# Minibinder design against a Clostridium AIG2-like protein

The target is a gamma-glutamylcyclotransferase AIG2-like domain-containing protein from Clostridium, possibly represented here by a single domain.

Target sequence: MVQYLFVYGSLRDGFFNFDKYIKDQIISRRLGKIKGILYHMPNKGYPAALKGNGEVVGEVIELKNWNENIKSLDAMENYISDRNENNEYNRELVEVEIMENEDKGKKLKAFAYLYNMNDEDVFNKNSIYISHGDWKKFMLEENK

Starting minibinder, 80 residues: DEALLGDSLAGRQVRPSLRWLARQDARARRIRRLFYRYVRLRKEGREAEAARVKAEARREAREHGESSGRLIDYLLQIVD

This is the structural model for those sequences.
Amino acid sequence: MVQYLFVYGSLRDGFFNFDKYIKDQIISRRLGKIKGILYHMPNKGYPAALKGNGEVVGEVIELKNWNENIKSLDAMENYISDRNENNEYNRELVEVEIMENEDKGKKLKAFAYLYNMNDEDVFNKNSIYISHGDWKKFMLEENK
Amino acid sequence: DEALLGDSLAGRQVRPSLRWLARQDARARRIRRLFYRYVRLRKEGREAEAARVKAEARREAREHGESSGRLIDYLLQIVD
Repeated sequence: MVQYLFVYGSLRDGFFNFDKYIKDQIISRRLGKIKGILYHMPNKGYPAALKGNGEVVGEVIELKNWNENIKSLDAMENYISDRNENNEYNRELVEVEIMENEDKGKKLKAFAYLYNMNDEDVFNKNSIYISHGDWKKFMLEENK
Repeated sequence: DEALLGDSLAGRQVRPSLRWLARQDARARRIRRLFYRYVRLRKEGREAEAARVKAEARREAREHGESSGRLIDYLLQIVD
């Protein structure tokens, strides 16, 4: 069974974790979007996607050696186990709409790391809502 | 100095976090100054001095708090 990863933050092309975890492990990579609400967390330096009716833009990736690579990604994202309250991110299956190529508009299931909000007060105080849903765009426009 | 990284992707990633940090307290402002001093020394090729300032920034951040320590470690990975 082919397994896909949806990335919306520092694992996207052009960012630190792409080079470290993704670049040499890609079979395919396409633009896509999921339902969700996107924030940037300056206190952590990376984004949070939460469940919701908004839109989160990212990339759907087919990885080589899924079993090995997902272990490395779980460790980096501080995902310990399914529904563990100590997860920083929860790895969940989400529906992705493809945004490019001949598959544009088609939907597939992919794993995504959704933020596990443990301290609502800290999150609400510090996080920046990204209304257009694209963290890469947000970071590239930070100092225009 | 936020201009040290210019329009680089690294700069766009670290500046918002360093601005946030500087709003917390005087110690956090000092940590930001150490971070930018590290970046400057690296650009000037002064590697031994840069290494000492990097170690100081990390120590100050850890003493400020676990979250500050993790943030500074993360931002250092971006500029290294």

The site spans target residues Gly14 to Phe16, His40 to Tyr46, and the C-terminal region from Asn126 onward. The binder meets it with helices 1 and 4. All structures and binding effects described here are computed predictions, not experimental measurements. Each variant mutates the incumbent, the best binder so far, and is compared with it.

## Helix 1 and the target's C-terminal region

Mutating arginine 12 to proline increases predicted affinity greatly. Arg12 lies against target Leu140 and hydrogen-bonds to its backbone, whereas Pro12 touches target Phe15, Leu140 and Asn143. Binder Pro16, Arg19 and Ile78 gain contacts while Ser17 and Trp20 lose hydrogen bonds, so the benefit may come from a reseating of the binder. This variant becomes the incumbent.

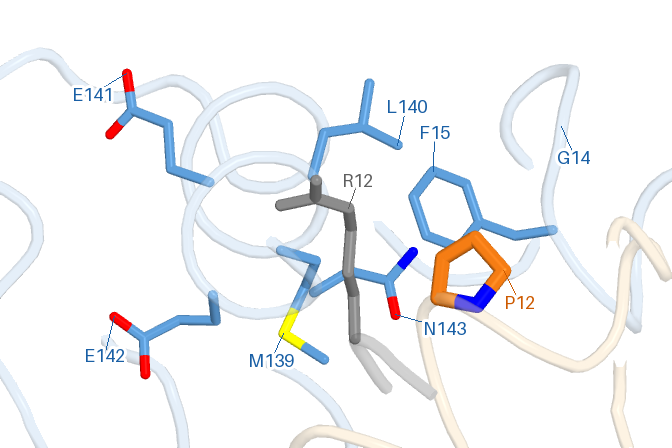
Arginine 12 to proline near target Phe15, Leu140 and Asn143, with the old side chain gray, the new one orange and target residues blue. Here and below, any dashes link polar atoms that lie close in one sampled model; a bond that most other predictions lack is treated as absent in the text.

With proline 16 to tyrosine, predicted affinity is essentially unchanged. The larger ring keeps target Met139 and Glu142, leaves Asn143, and reaches His40, Ile128 and Phe138. Binder Pro12 loses target Leu140 and binder Arg19 loses its hydrogen bond, possibly offsetting the gain. The incumbent stays.

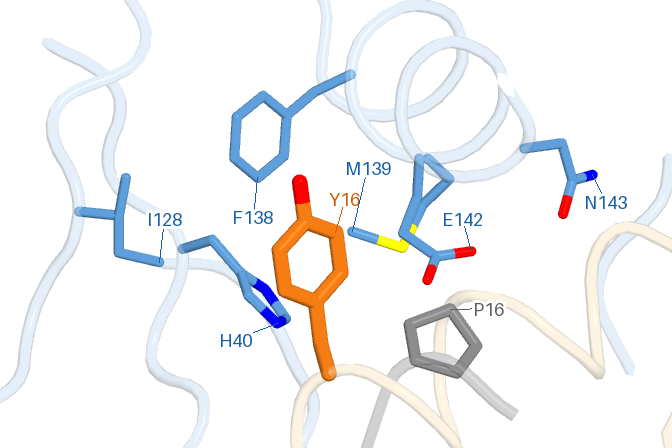
Proline 16 to tyrosine, with target His40, Ile128, Phe138 and Met139.

Predicted affinity increases when proline 12 to arginine is paired with arginine 32 to alanine. Arg12 again bonds to the backbone of target Leu140, and binder Ser17 and Trp20 recover their bonds to target Pro42 and Asn126. This new incumbent differs from the starting design only by Ala32, which ties its advantage over the start to that mutation. Contacts do not explain why: position 32, in helix 2, has no steady target contact with either side chain.

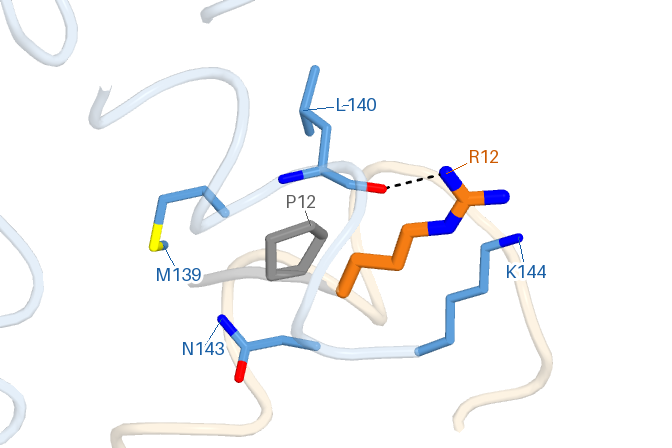
Proline 12 to arginine near target Leu140 and Lys144, with the old binder overlaid on the new pose.

On this background, proline 16 to tyrosine increases predicted affinity. Where Pro16 touches only target Asn143, Tyr16 lies against His40, Pro42, Phe138, Met139 and Glu142, a largely aromatic and nonpolar patch that plausibly suits a broad ring. Binder Leu9 also gains packing. The earlier neutral result suggests that the benefit depends on the rest of the binder. Tyr16 is carried forward with Ala32.

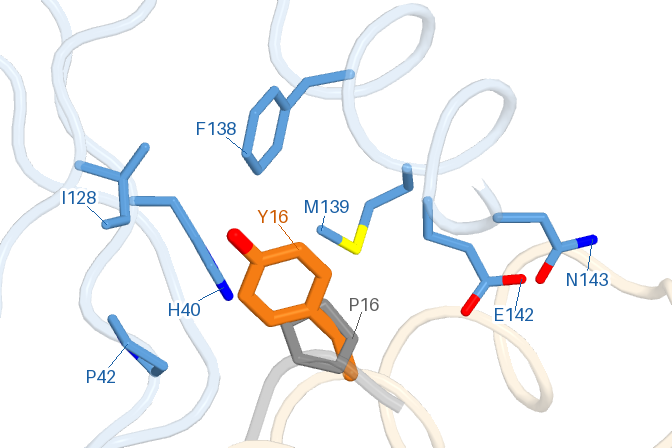
Proline 16 to tyrosine among target His40, Pro42, Phe138, Met139 and Glu142.

Combining arginine 12 to serine with tyrosine 74 to phenylalanine decreases predicted affinity. Ser12 bonds to target Met139 and Asn143 but gives up Leu140 and Glu142. In helix 4, Phe74 keeps target Gly45 and Tyr46 but loses Phe16. Either mutation could be responsible, and neither is kept.

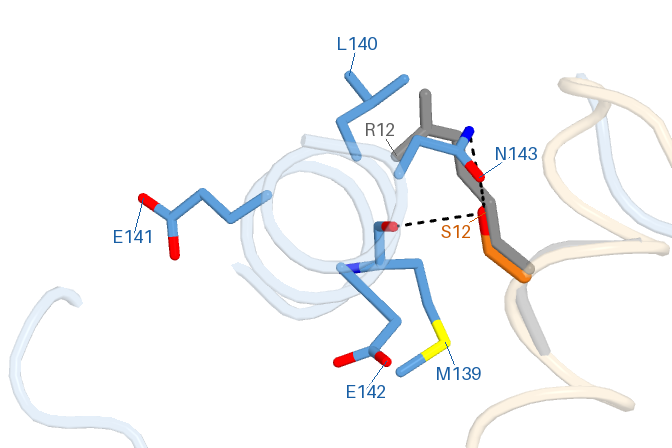
Arginine 12 to serine beside target Met139, Leu140 and Asn143.

## Helix 1 across the middle of the site

Arginine 19 to leucine together with tryptophan 20 to glutamine brings a large decrease in predicted affinity. Leu19 cannot reproduce arginine's salt bridge and backbone hydrogen bond to target Glu142. Trp20 covers target Pro42, Asn43 and Asn126, of which Gln20 retains only Pro42. This variant cannot separate the two effects, and it is dropped.

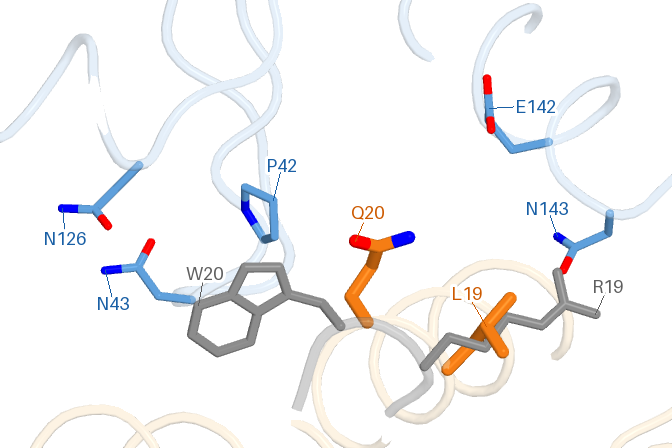
Arginine 19 to leucine and tryptophan 20 to glutamine, with target Pro42, Asn43, Asn126 and Glu142.

Predicted affinity decreases on mutating glutamine 13 to asparagine. Both amides bond to the backbone of target Gly45 and rest against Trp135 and Met139, so the contacts offer no clear explanation. The shorter side chain may reach these partners with poorer geometry. Gln13 stays.

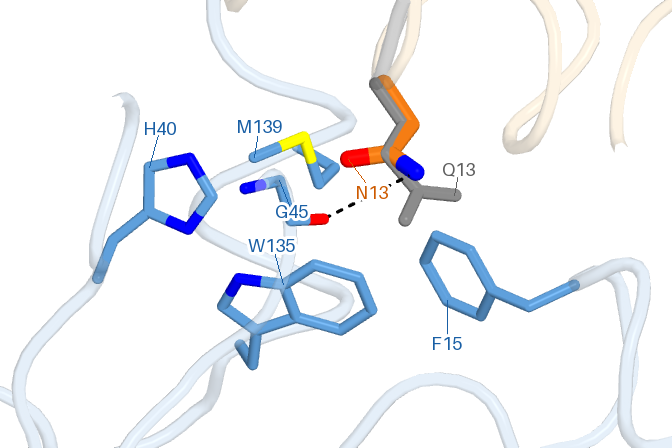
Glutamine 13 to asparagine near target Gly45, Trp135 and Met139.

At the same position, glutamine 13 to tyrosine decreases predicted affinity sharply and is discarded. The variant cannot be placed reliably on the target, so its contacts are unknown. A rigid ring may be too bulky for the space glutamine occupies between target Gly45, Trp135 and Met139.

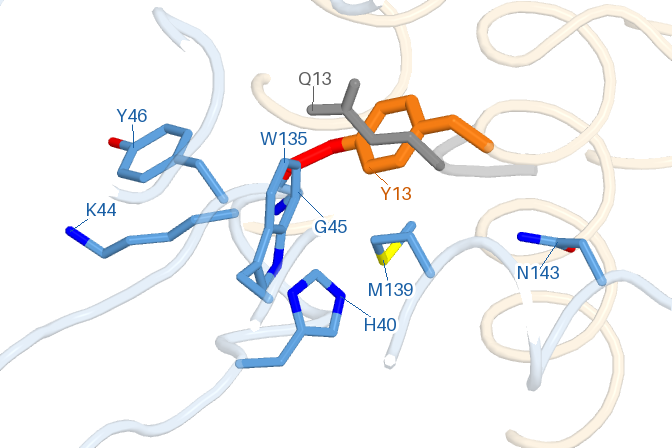
Glutamine 13 to tyrosine, with target Gly45, Tyr46, Trp135 and Met139.

For serine 17 to glutamine, predicted affinity decreases. Gln17 preserves serine's bond to the backbone of target Pro42 and adds a bond to His40, along with some packing. However, binder Tyr16 loses target Pro42, and binder Leu71 loses target Asn43 and Lys44. The longer side chain seems to gain contacts at the expense of other residues, and Ser17 is retained.

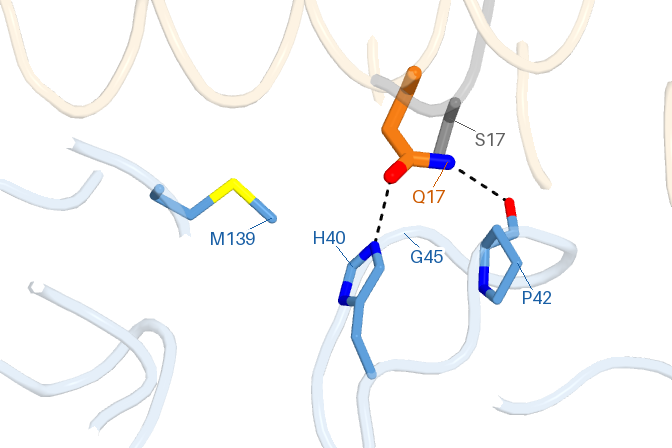
Serine 17 to glutamine beside target His40, Pro42 and Gly45.

## The flanks around target Phe16 and Glu142

Glutamine 77 to lysine, in helix 4, leaves predicted affinity about the same. Either side chain only grazes target Phe16, so the added charge probably has little to act on. The incumbent is unchanged.

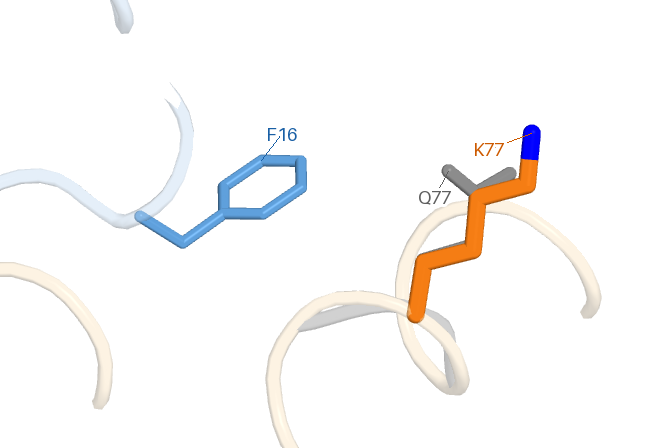
Glutamine 77 to lysine near target Phe16.

When leucine 9 to glutamine accompanies serine 17 to leucine, predicted affinity decreases greatly. In the incumbent, Leu9 sits against target Gly14, Phe15, Lys136 and Leu140, while Ser17 bonds to target Pro42. Glutamine may suit that partly hydrophobic patch poorly, and leucine lacks serine's hydroxyl. No dependable model of the complex emerges, and neither mutation can be singled out. Both are dropped.

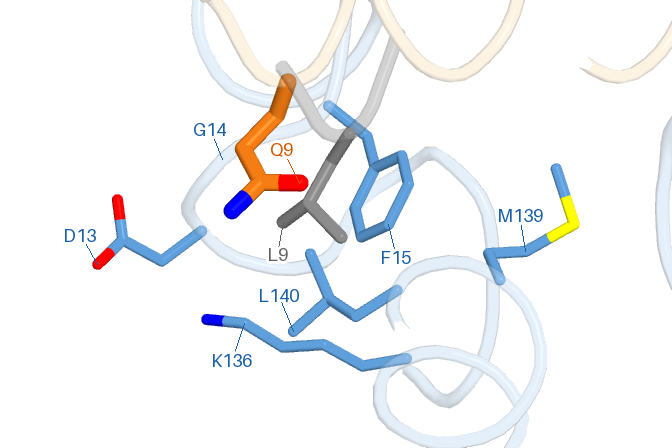
Leucine 9 to glutamine among target Gly14, Phe15, Lys136 and Leu140.

Mutating arginine 19 to tyrosine decreases predicted affinity. Tyr19 merely brushes target Lys144, abandoning the salt bridge and hydrogen bond to Glu142. Binder Arg15 and Tyr16 also lose that glutamate, suggesting that Arg19 helps hold the target's tail against helix 1. The arginine stays.

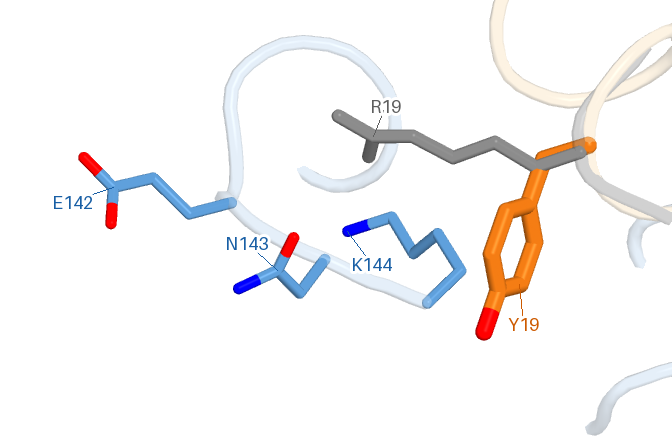
Arginine 19 to tyrosine, with target Glu142, Asn143 and Lys144.

A variant with arginine 12 to isoleucine and tryptophan 20 to serine shows a decrease in predicted affinity and is set aside. Ile12 touches target Met139 and Asn143 without arginine's bond to Leu140. The small Ser20 hardly reaches target Pro42 and leaves Asn43 and Asn126. Either loss could contribute.

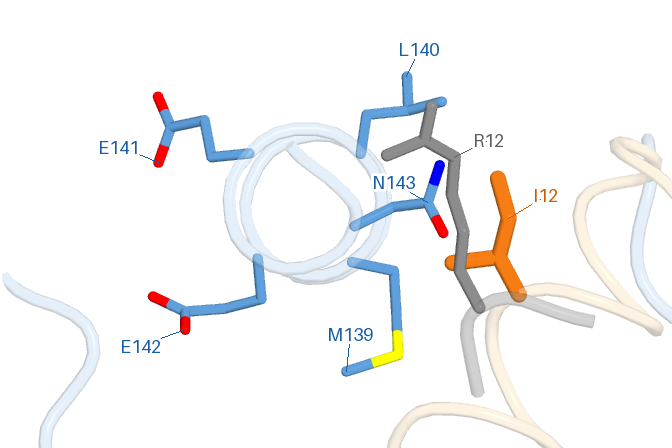
Arginine 12 to isoleucine near target Met139, Leu140 and Asn143.

In helix 4, isoleucine 78 to arginine decreases predicted affinity steeply. Arg78 still touches target Phe16, but binder Tyr74 loses that ring and binder Arg19 loses its bond to the backbone of target Glu142. A long, charged side chain probably disturbs a cluster that compact, nonpolar isoleucine supports. Ile78 is kept.

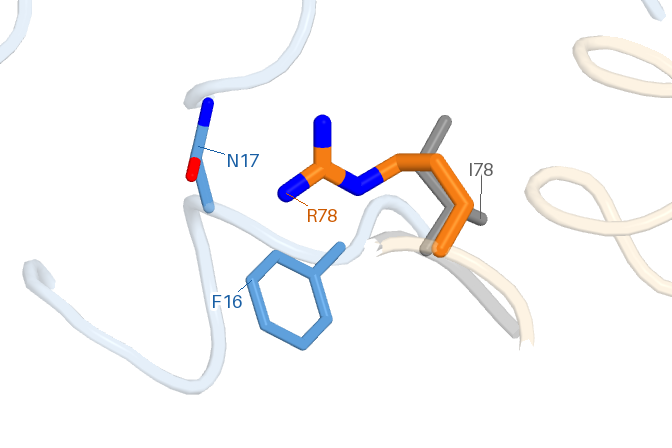
Isoleucine 78 to arginine beside target Phe16 and Asn17.

## Helix 1 between target Pro42 and Met139

On its own, tryptophan 20 to glutamine causes a large decrease in predicted affinity, so it could account for the earlier result with Leu19. Gln20 keeps target Pro42 but loses Asn43 and Asn126, and binder Tyr16 and Ser17 both lose their contact with that proline. The broad indole appears to steady this stretch of the interface, and it is retained.

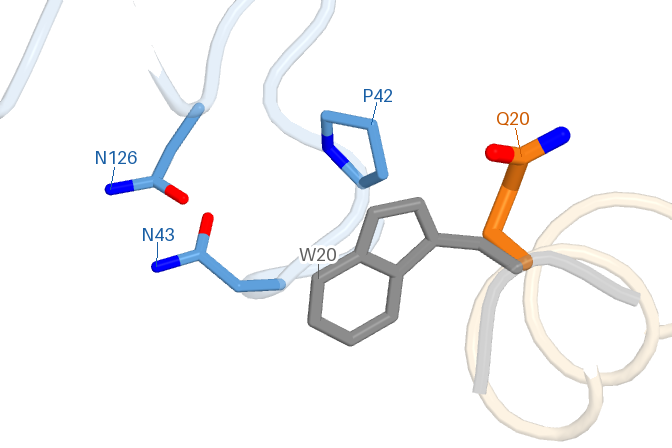
Tryptophan 20 to glutamine, with target Pro42, Asn43 and Asn126.

Predicted affinity decreases strongly with arginine 12 to glutamate plus tyrosine 16 to histidine. Glu12 trades target Met139, Leu140 and Glu142 for Asn143, perhaps repelled by the target's nearby glutamates. The smaller His16 bonds to target His40 but loses Pro42 and Phe138. Their separate costs are unknown, and neither is adopted.

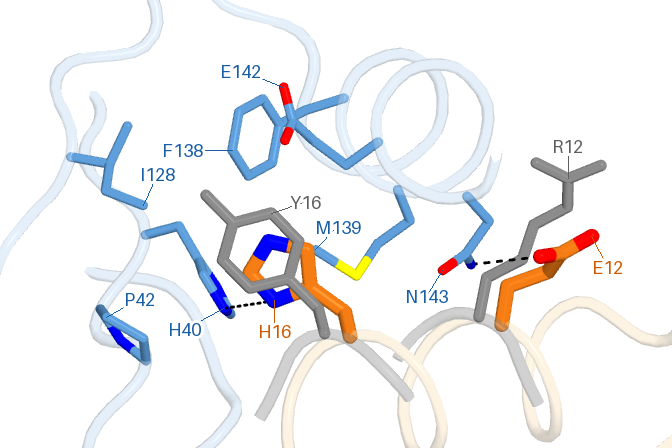
Arginine 12 to glutamate and tyrosine 16 to histidine near target His40, Phe138, Glu142 and Asn143.

Changing glutamine 13 to leucine decreases predicted affinity. Leu13 still rests on target Trp135 and Met139 but has no amide to bond with the backbone of Gly45, and binder Tyr16 and Ser17 lose contacts too. Nonpolar packing alone seems insufficient here, and the incumbent stands.

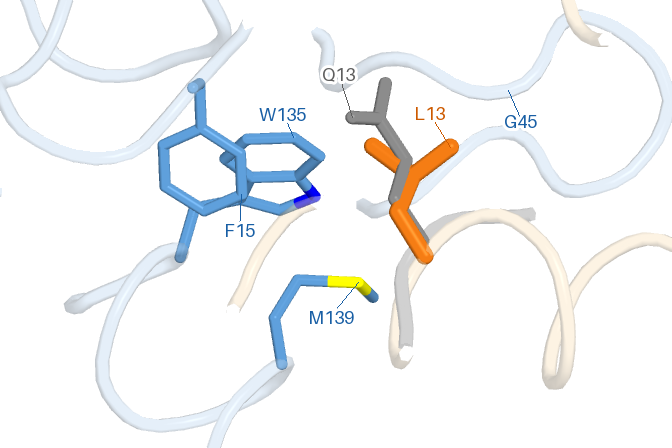
Glutamine 13 to leucine beside target Gly45, Trp135 and Met139.

## The whole interface

The best design carries proline 16 to tyrosine and arginine 32 to alanine. Its predicted affinity is far above that of the starting design, and its interface is modelled with confidence.

Final sequence: DEALLGDSLAGRQVRYSLRWLARQDARARRIARLFYRYVRLRKEGREAEAARVKAEARREAREHGESSGRLIDYLLQIVD

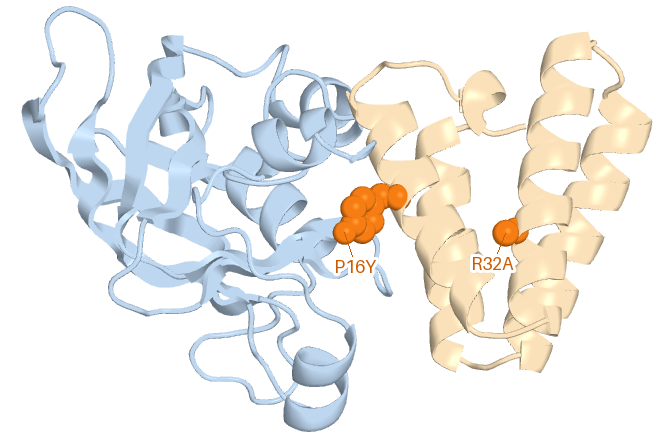
The final complex, with the target pale blue, the binder pale orange and side chains that differ from the start as orange spheres.

The predictions favor large aromatic residues on binder helix 1: Tyr16 against the target's His40, Phe138 and Met139 patch, and Trp20 over its Pro42 loop. They also favor polar side chains sized to meet the target's backbone, with Gln13 reaching target Gly45 and a small Ser17 at target Pro42. On the flanks, they prefer a positive Arg19 opposite target Glu142, which binder Arg15 also engages, and a nonpolar Ile78 against target Phe16.

Support for binder Leu9, Arg12 and Tyr74 is less direct because it comes from paired mutations, and proline outperforms arginine at position 12 in the starting background. Ala32 is favored without a steady target contact, while position 77 tolerates lysine. The changes to avoid, as modelled, are shrinking Trp20, enlarging Ser17, replacing Arg19 with an uncharged residue, putting a charge at position 78, and making position 13 shorter, bulkier or nonpolar.